# Fitting a nanobody to a Bacillus DUF2513 protein

This site on a DUF2513 domain-containing protein from Bacillus mixes aromatic rings and aliphatic side chains with amides and positive charges, much of it on loops. A binder has to cover the greasy parts without stranding polar groups that would otherwise hydrogen-bond to water.

The target sequence: MIPLSLPFTDNKVGGIKMKRDFDLIREILITLENDNNPESWKVIQLEERDQKVISYHVKLLTEAGLIEGKDTNLNPGFWWYARSLTNQGHDFLDTIKNETTYSKIKEKMGNQLKTAPLTVVSSVAVEIAKEWTLSKLGF

The starting nanobody: EVQLVESGGGLVQPGRSLTLSCAASGSTSSNYIMGWYRQAPGKQRELVAAILGSHTYYADSVKGRFTISRDNAKNSIYLQMNSLRPEDTALYYCARDHPDDGPILYWGQGTQVTVSS

The two are predicted to dock like this:
């Protein structure tokens, strides 16, 4: 359950200049799921994406326990290594990989998708996906 | 174990160019990050340029003047330094970041670049 007291609006004050890009998070998770060598450390590179922004999201995903990652020693923060999805990362990706489910999660969470802690976002996303699935099966 | 040997440093006048080379011994590949650091007397070592595969990074102070490149066949990286300035004077180090080495980078011995009129 997300606490109702969390601030989530203020265009002029308290706004975050770099917000979580949930489409990018999804791209990173899909990239790691499709990787042929999940045991290797790699630096994720995506066309039309800023490398520092990618690395920031790899850091966030690592801290949330969704992927195995670590900072580089050579240029900390600019390149981050990623290795593989954790079990929790797979569960989260499974909820957001389907476009219909992803759209419902975006609709239901709104701005909270960008401002709430990522661990909370992933847990809520899994619950939304489970509720949707049970509804379709008539439970 | 990886060993790194820098070469190509020297004394040059402002506005001139130099090319630094770094030869790596042992097994290496384009999947490792390699780069150039520099350290002026009394200052901290700073990252100048880095390369991973075909992707590059440059410090703001050298963008547009320096170009890093890699030759996988020779296990070498290069730093083309154009339009050199006195503030580029430093000992330049080749470095390699390997994921399995923990927080320690491999370093070369360094090559001196001195830019003075």
């Amino acid at each position: 359950m997300i606490p109702l007291s969390l601030p989530f609006t203020d265009n002029k004050v308290g706004g975050i200049k770099m917000k979580r890009d949930f489409d990018l998070i999804r791209e990173i998770l899909i990239t790691l799921e499709n990787d042929n060598n999940p045991e290797s450390w790699k630096v994720i590179q995506l066309e039309e994406r800023d490398q520092k922004v990618i690395s920031y999201h790899v850091k966030l995903l690592t801290e949330a326990g969704l992927i195995e990652g670590k900072d580089t020693n050579l240029n900390p923060g600019f390149w981050w290594y990623a290795r593989s999805l954790t079990n929790q990362g797979h569960d989260f990706l499974d909820t957001i990989k389907n476009e219909t489910t992803y759209s419902k999660i975006k609709e239901k969470m709104g701005n909270q998708l960008k401002t709430a802690p990522l661990t909370v976002v992933s847990s809520v996303a899994v619950e939304i996906a489970k509720e949707w699935t049970l509804s379709k099966l008539g439970f | 174990e990886v060993q790194l040997v820098e070469s190509g440093g020297g004394l040059v006048q402002p506005g001139r160019s130099l090319t630094l080379s770094c030869a790596a011994s042992g097994s290496t590949s384009s999947n490792y990050i390699m780069g150039w650091y520099r350290q002026a007397p009394g200052k901290q070592r700073e990252l100048v340029a880095a390369i991973l595969g075909s992707h590059t990074y440059y410090a703001d102070s050298v963008k547009g003047r320096f170009t890093i490149s890699r030759d996988n066949a020779k296990n070498s990286i290069y730093l083309q330094m154009n339009s050199l300035r006195p503030e580029d004077t430093a000992l330049y180090y080749c470095a390699r970041d390997h994921p399995d080495d923990g927080p320690i980078l491999y370093w070369g011995q360094g090559t001196q670049v001195t830019v003075s009129s």

All structures and binding changes here come from prediction, not measurement. Each trial edits the parent sequence, meaning the best design so far. Numbering is sequential along each chain and follows no antibody scheme.

## P to W at position 99

Is P to W at position 99 expected to keep, gain or lose binding? It is likely to lose binding.

In CDR3, the proline rests against the target's W41 and Y81, and its backbone hydrogen-bonds to target K70. Tryptophan yields no reliable bound structure, perhaps because this spot suits a compact, rigid residue.

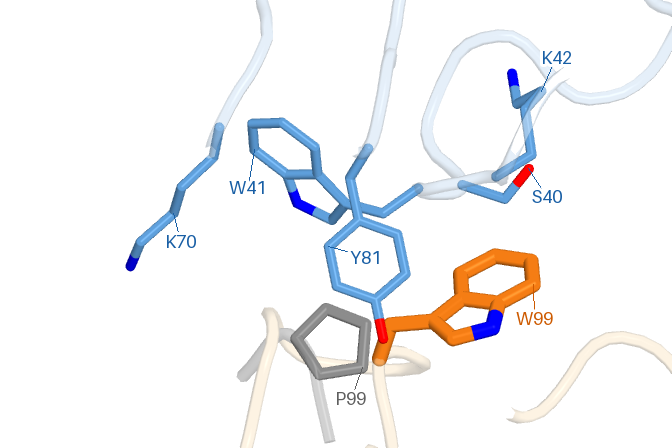
P to W at position 99, with the old side chain gray, the new one orange, and target residues including W41, K70 and Y81 blue. Only one of the repeated predictions is pictured each time, with dashes for its possible hydrogen bonds; the text goes by what most predictions agree on, which may be fewer bonds.

## G to Q at position 35, P to T at 99, L to R at 105

Do these edits make the nanobody stick better? No, predicted binding is worse.

Binder G35 and L105 both border target L74, so glutamine and arginine may bring unwelcome polarity to a hydrocarbon surface. The proline is gone too. Without a dependable pose, the cause stays open.

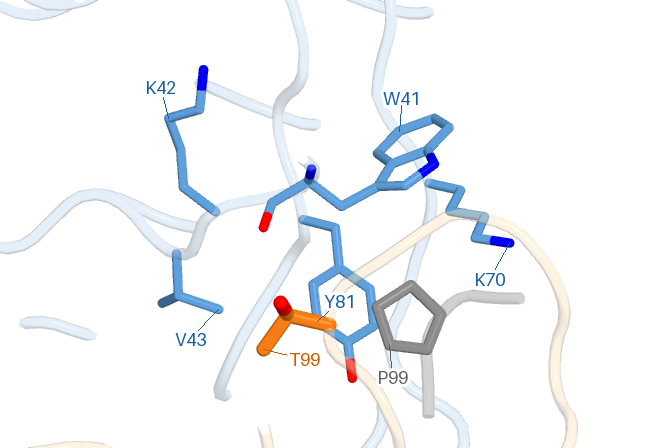
P to T at position 99, overlaid on the earlier pose near target W41, K70 and Y81.

## I to R at position 33

Would this edit give a stronger or weaker binder? Weaker, by prediction.

This CDR1 isoleucine sits among target T72, L74, W79 and Y81. The arginine variant cannot be placed confidently, and a long, charged side chain plausibly fits poorly in such hydrophobic surroundings.

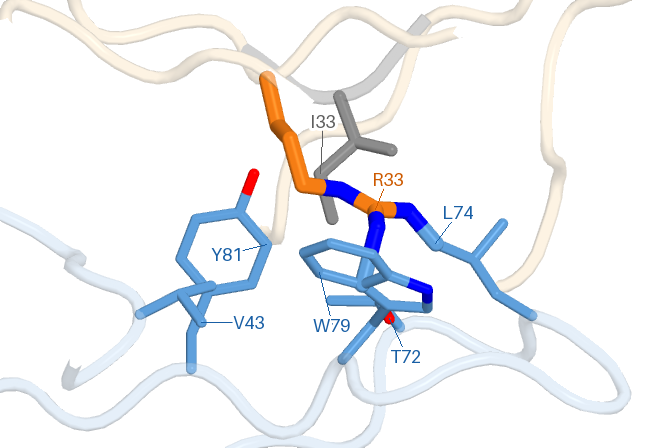
I to R at position 33 among target T72, L74, W79 and Y81.

## D to E at position 101, G to D at 102

Should we anticipate weaker binding than the parent sequence offers? No, better binding is expected, and both edits carry forward.

Neither acid at CDR3 position 101 holds a steady target contact. Binder G102 makes a backbone hydrogen bond to target N73, which D102 only grazes, and binder D97 loses its backbone bond to target Y81. These contacts do not explain the gain.

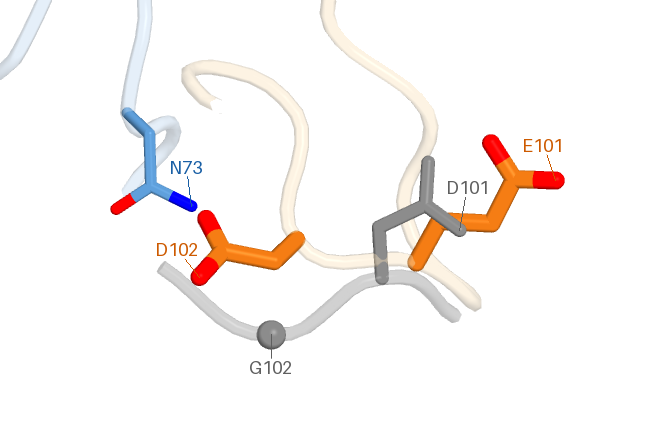
D to E at position 101 and G to D at 102, with target N73.

## A to V at position 50, A to K at 95

Is predicted binding lower or higher after these edits? Lower.

Binder A50, in CDR2, meets target W79, while binder A95 brushes target L74. No trustworthy pose emerges. Valine's branching or lysine's length and charge could be hard to accommodate.

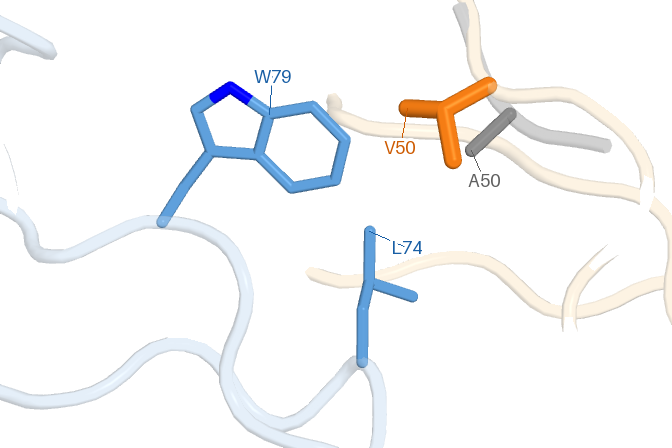
A to V at position 50 beside target L74 and W79.

## Y to I at position 57

Should this variant keep, gain or lose binding? It is predicted to lose binding.

The CDR2 tyrosine lies against target N75, F78 and W79. Isoleucine stays hydrophobic but lacks the broad aromatic face, which may be why no convincing complex emerges.

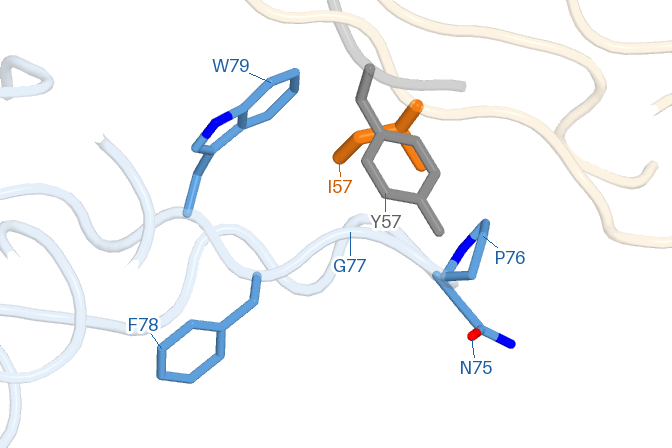
Y to I at position 57 near target N75, F78 and W79.

## P to F at position 99, D to G at 102

Does this pair improve the grip? No, modelled binding is far worse.

Another large ring replaces the proline beside target W41 and Y81, while glycine returns near target N73, undoing part of an accepted pair. The pose is uncertain, and either edit could contribute.

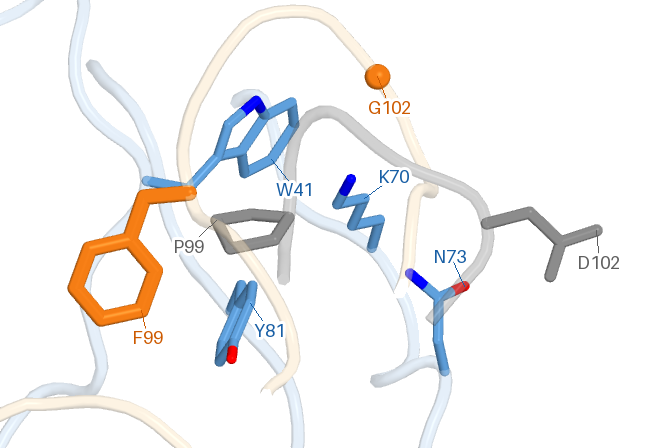
P to F at position 99 and D to G at 102, with target W41, K70, N73 and Y81.

## I to F at position 33, G to A at 35

Would you call the result stronger or weaker? Much weaker, according to the prediction.

Both edits add volume beside target L74, and no credible pose results. Crowding is a reasonable guess, although the two effects cannot be separated.

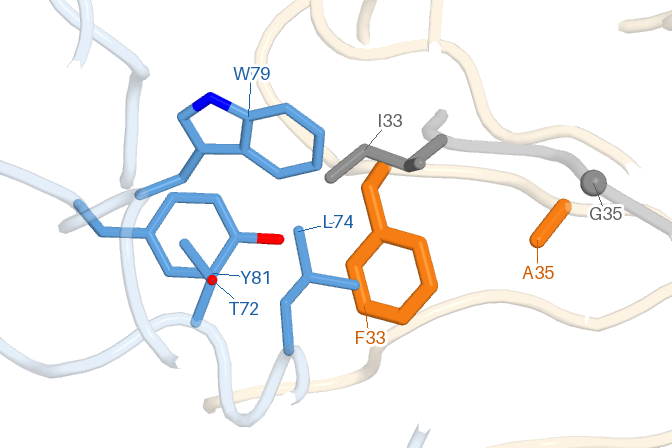
I to F at position 33 and G to A at 35, near target T72, L74, W79 and Y81.

## I to A at position 104

Would one expect this variant to bind less well than the parent sequence? No, predicted binding improves, and the edit stays.

In CDR3, isoleucine only skims target N73, whereas alanine settles against it. A smaller side chain may let the loop approach more closely. The gain comes despite binder H55 losing its hydrogen bond to target Q45.

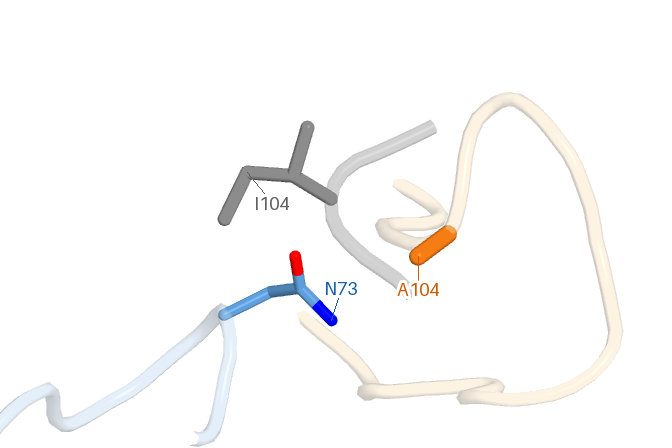
I to A at position 104 beside target N73, with the old binder overlaid on the new pose.

## I to P at position 33

Does this edit lower or raise computed binding? It lowers it.

Proline keeps isoleucine's partners, target T72, L74, W79 and Y81, and binder Y32 gains contact with that Y81. However, binder L47 loses contact with target L74, as does binder A104 with target N73. The cost may lie in those indirect losses.

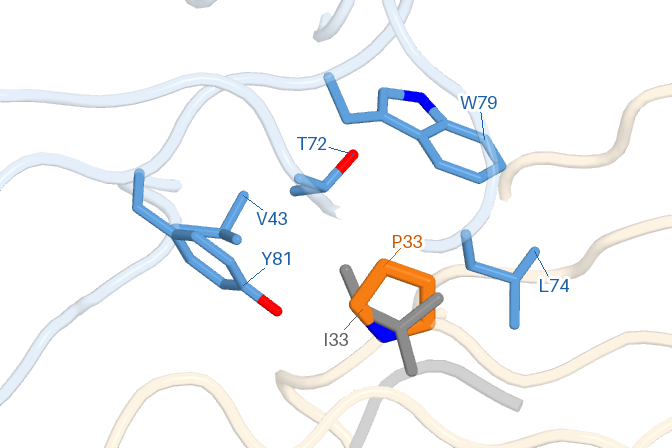
I to P at position 33 among target T72, L74, W79 and Y81.

## L to V at position 52, P to G at 103

Is this pair likely to keep, gain or lose binding? A large loss is predicted.

Valine in CDR2 still meets target V43 and W79. In CDR3, glycine makes a backbone hydrogen bond to target N73, where proline has no steady partner. But the pose shifts: framework Y37 loses its hydrogen bond to the target's L74 backbone, and binder Y57 leaves target N75 and F78. The new contacts apparently cannot compensate.

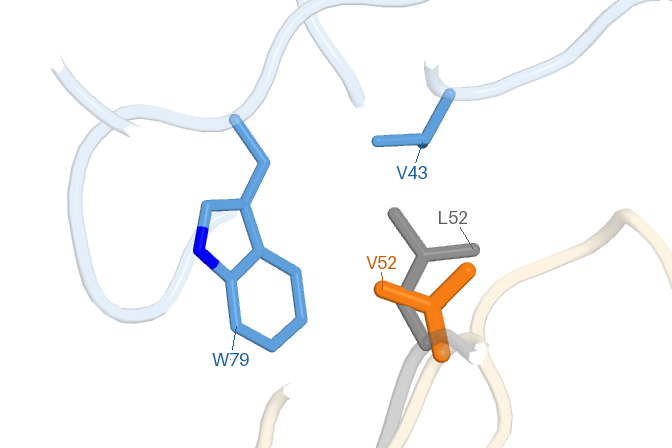
L to V at position 52 near target V43 and W79, with the old binder overlaid on the new pose.

## I to P at position 33, L to V at 52, H to S at 55

Do these edits help the nanobody stick? Yes, predicted binding improves, and all three join the parent sequence.

Where CDR2's histidine leans on target Q45, serine also hydrogen-bonds to target Q51 and W79. Valine retains target V43 and W79, and the backbones of binder V52 and S54 now bond to target Q45. Proline gives up target T72 but keeps L74, W79 and Y81, while binder Y32 gains contact with that Y81.

The small serine may let CDR2 nestle closer, but no trial isolates it. Proline is unfavorable alone, so context evidently matters.

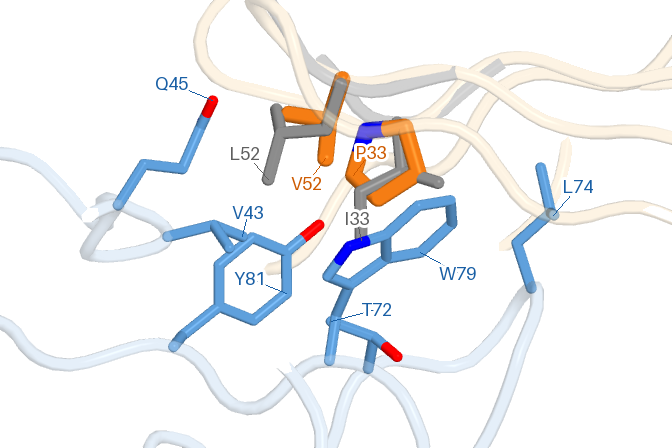
I to P at position 33 and L to V at 52 near target V43, Q45, L74 and W79, with the old binder overlaid on the new pose.

## G to P at position 35, T to N at 56, L to F at 105

Would these edits strengthen or weaken binding? They are predicted to weaken it greatly.

Proline presses on target L74 more than glycine does, but binder F105 and L47 no longer reach it. Asparagine drops threonine's faint contacts with target F78 and W79, and binder P33 also loses W79. Poorer hydrophobic coverage is a plausible cause.

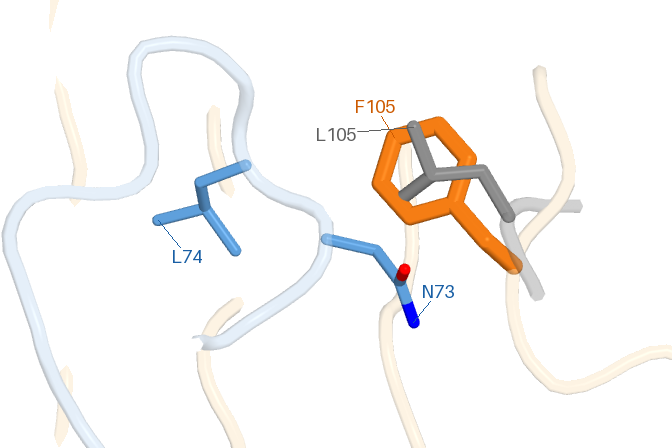
L to F at position 105 beside target N73 and L74.

## I to V at position 51

Should we expect weaker binding from this edit? No, comparable binding is predicted, and the parent sequence stands.

Both CDR2 side chains merely brush target W79, so removing one carbon probably changes little.

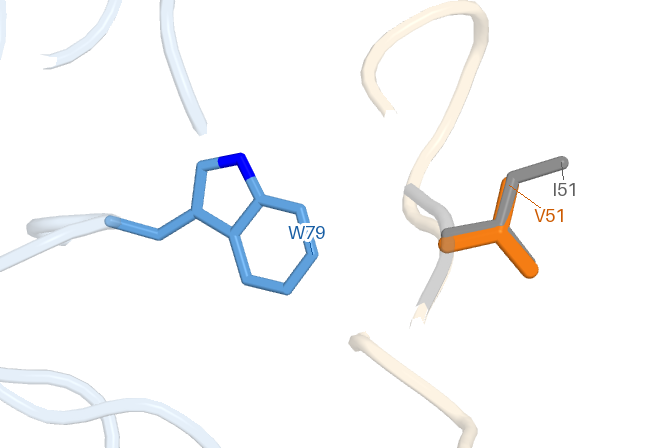
I to V at position 51 near target W79.

## P to A at position 33, G to D at 35, P to A at 99

Is modelled binding lower or higher afterward? Far lower.

The nanobody moves, losing contacts with target L74 and Y81. Binder D35 forms a salt bridge with target K136, binder A99 meets target W132, and binder A33 grazes target T133. These seem poor substitutes for the aromatic contacts of the two prolines.

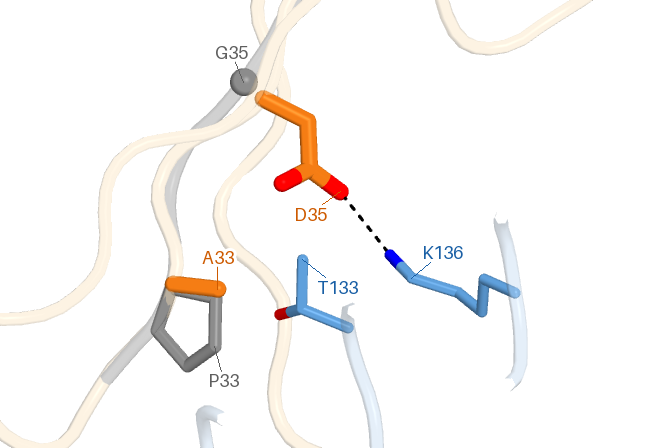
P to A at position 33 and G to D at 35 near target T133 and K136, with the old binder overlaid on the new pose.

## Y to M at position 32, S to V at 55

Is this variant expected to keep, gain or lose binding? It is likely to lose binding.

Methionine preserves tyrosine's contacts with target W41 and Y81. Valine touches target Q45, Q51 and W79 but, lacking a hydroxyl, loses serine's hydrogen bonds. That may outweigh a new salt bridge between binder D100 and target K70, though methionine could share the blame.

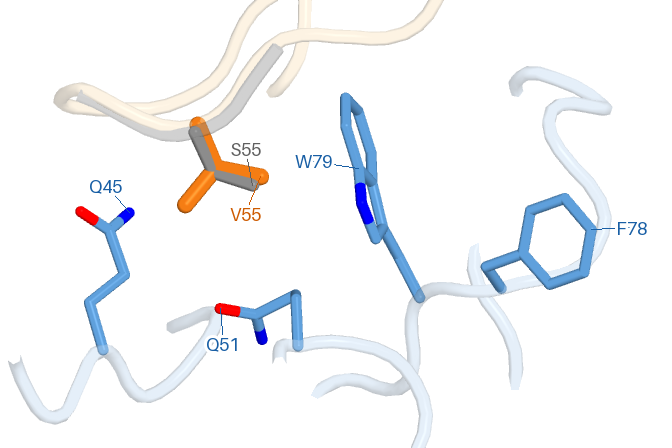
S to V at position 55 near target Q45, Q51 and W79.

## What this target wants

The best design overall: EVQLVESGGGLVQPGRSLTLSCAASGSTSSNYPMGWYRQAPGKQRELVAAIVGSSTYYADSVKGRFTISRDNAKNSIYLQMNSLRPEDTALYYCARDHPDEDPALYWGQGTQVTVSS

It carries P33, V52, S55, E101, D102 and A104. Its predicted binding is far better than the starting nanobody's, with moderate confidence in the modelled interface.

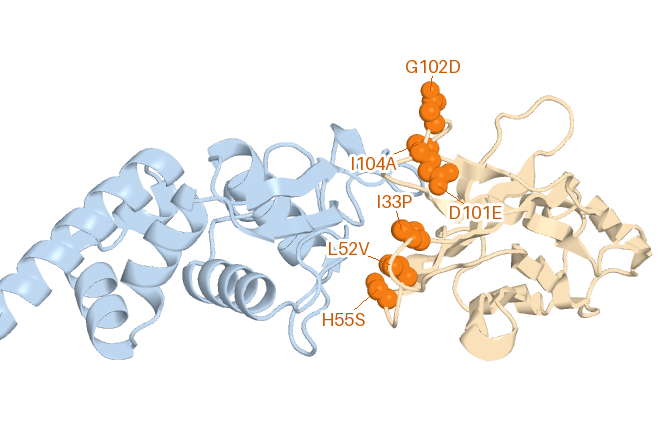
The final complex, with the target pale blue, the binder pale orange and side chains that differ from the start as orange spheres.

The predictions favor snug coverage of target L74, W79 and Y81. On the binder, that means a compact nonpolar residue at 33, small A50, aromatic Y57, rigid P99 and leucines at 47 and 105. Binder Y37 and D97 add hydrogen bonds to the target loop's backbone.

They also favor alanine at 104, the E101 and D102 pair, and a small hydrogen-bonding residue at 55 alongside P33 and V52. They argue against bulk or charge at 33, replacing P99 and enlarging G35, although that glycine is only ever edited together with other positions. New contacts tend not to pay when they loosen the predicted hold on target L74.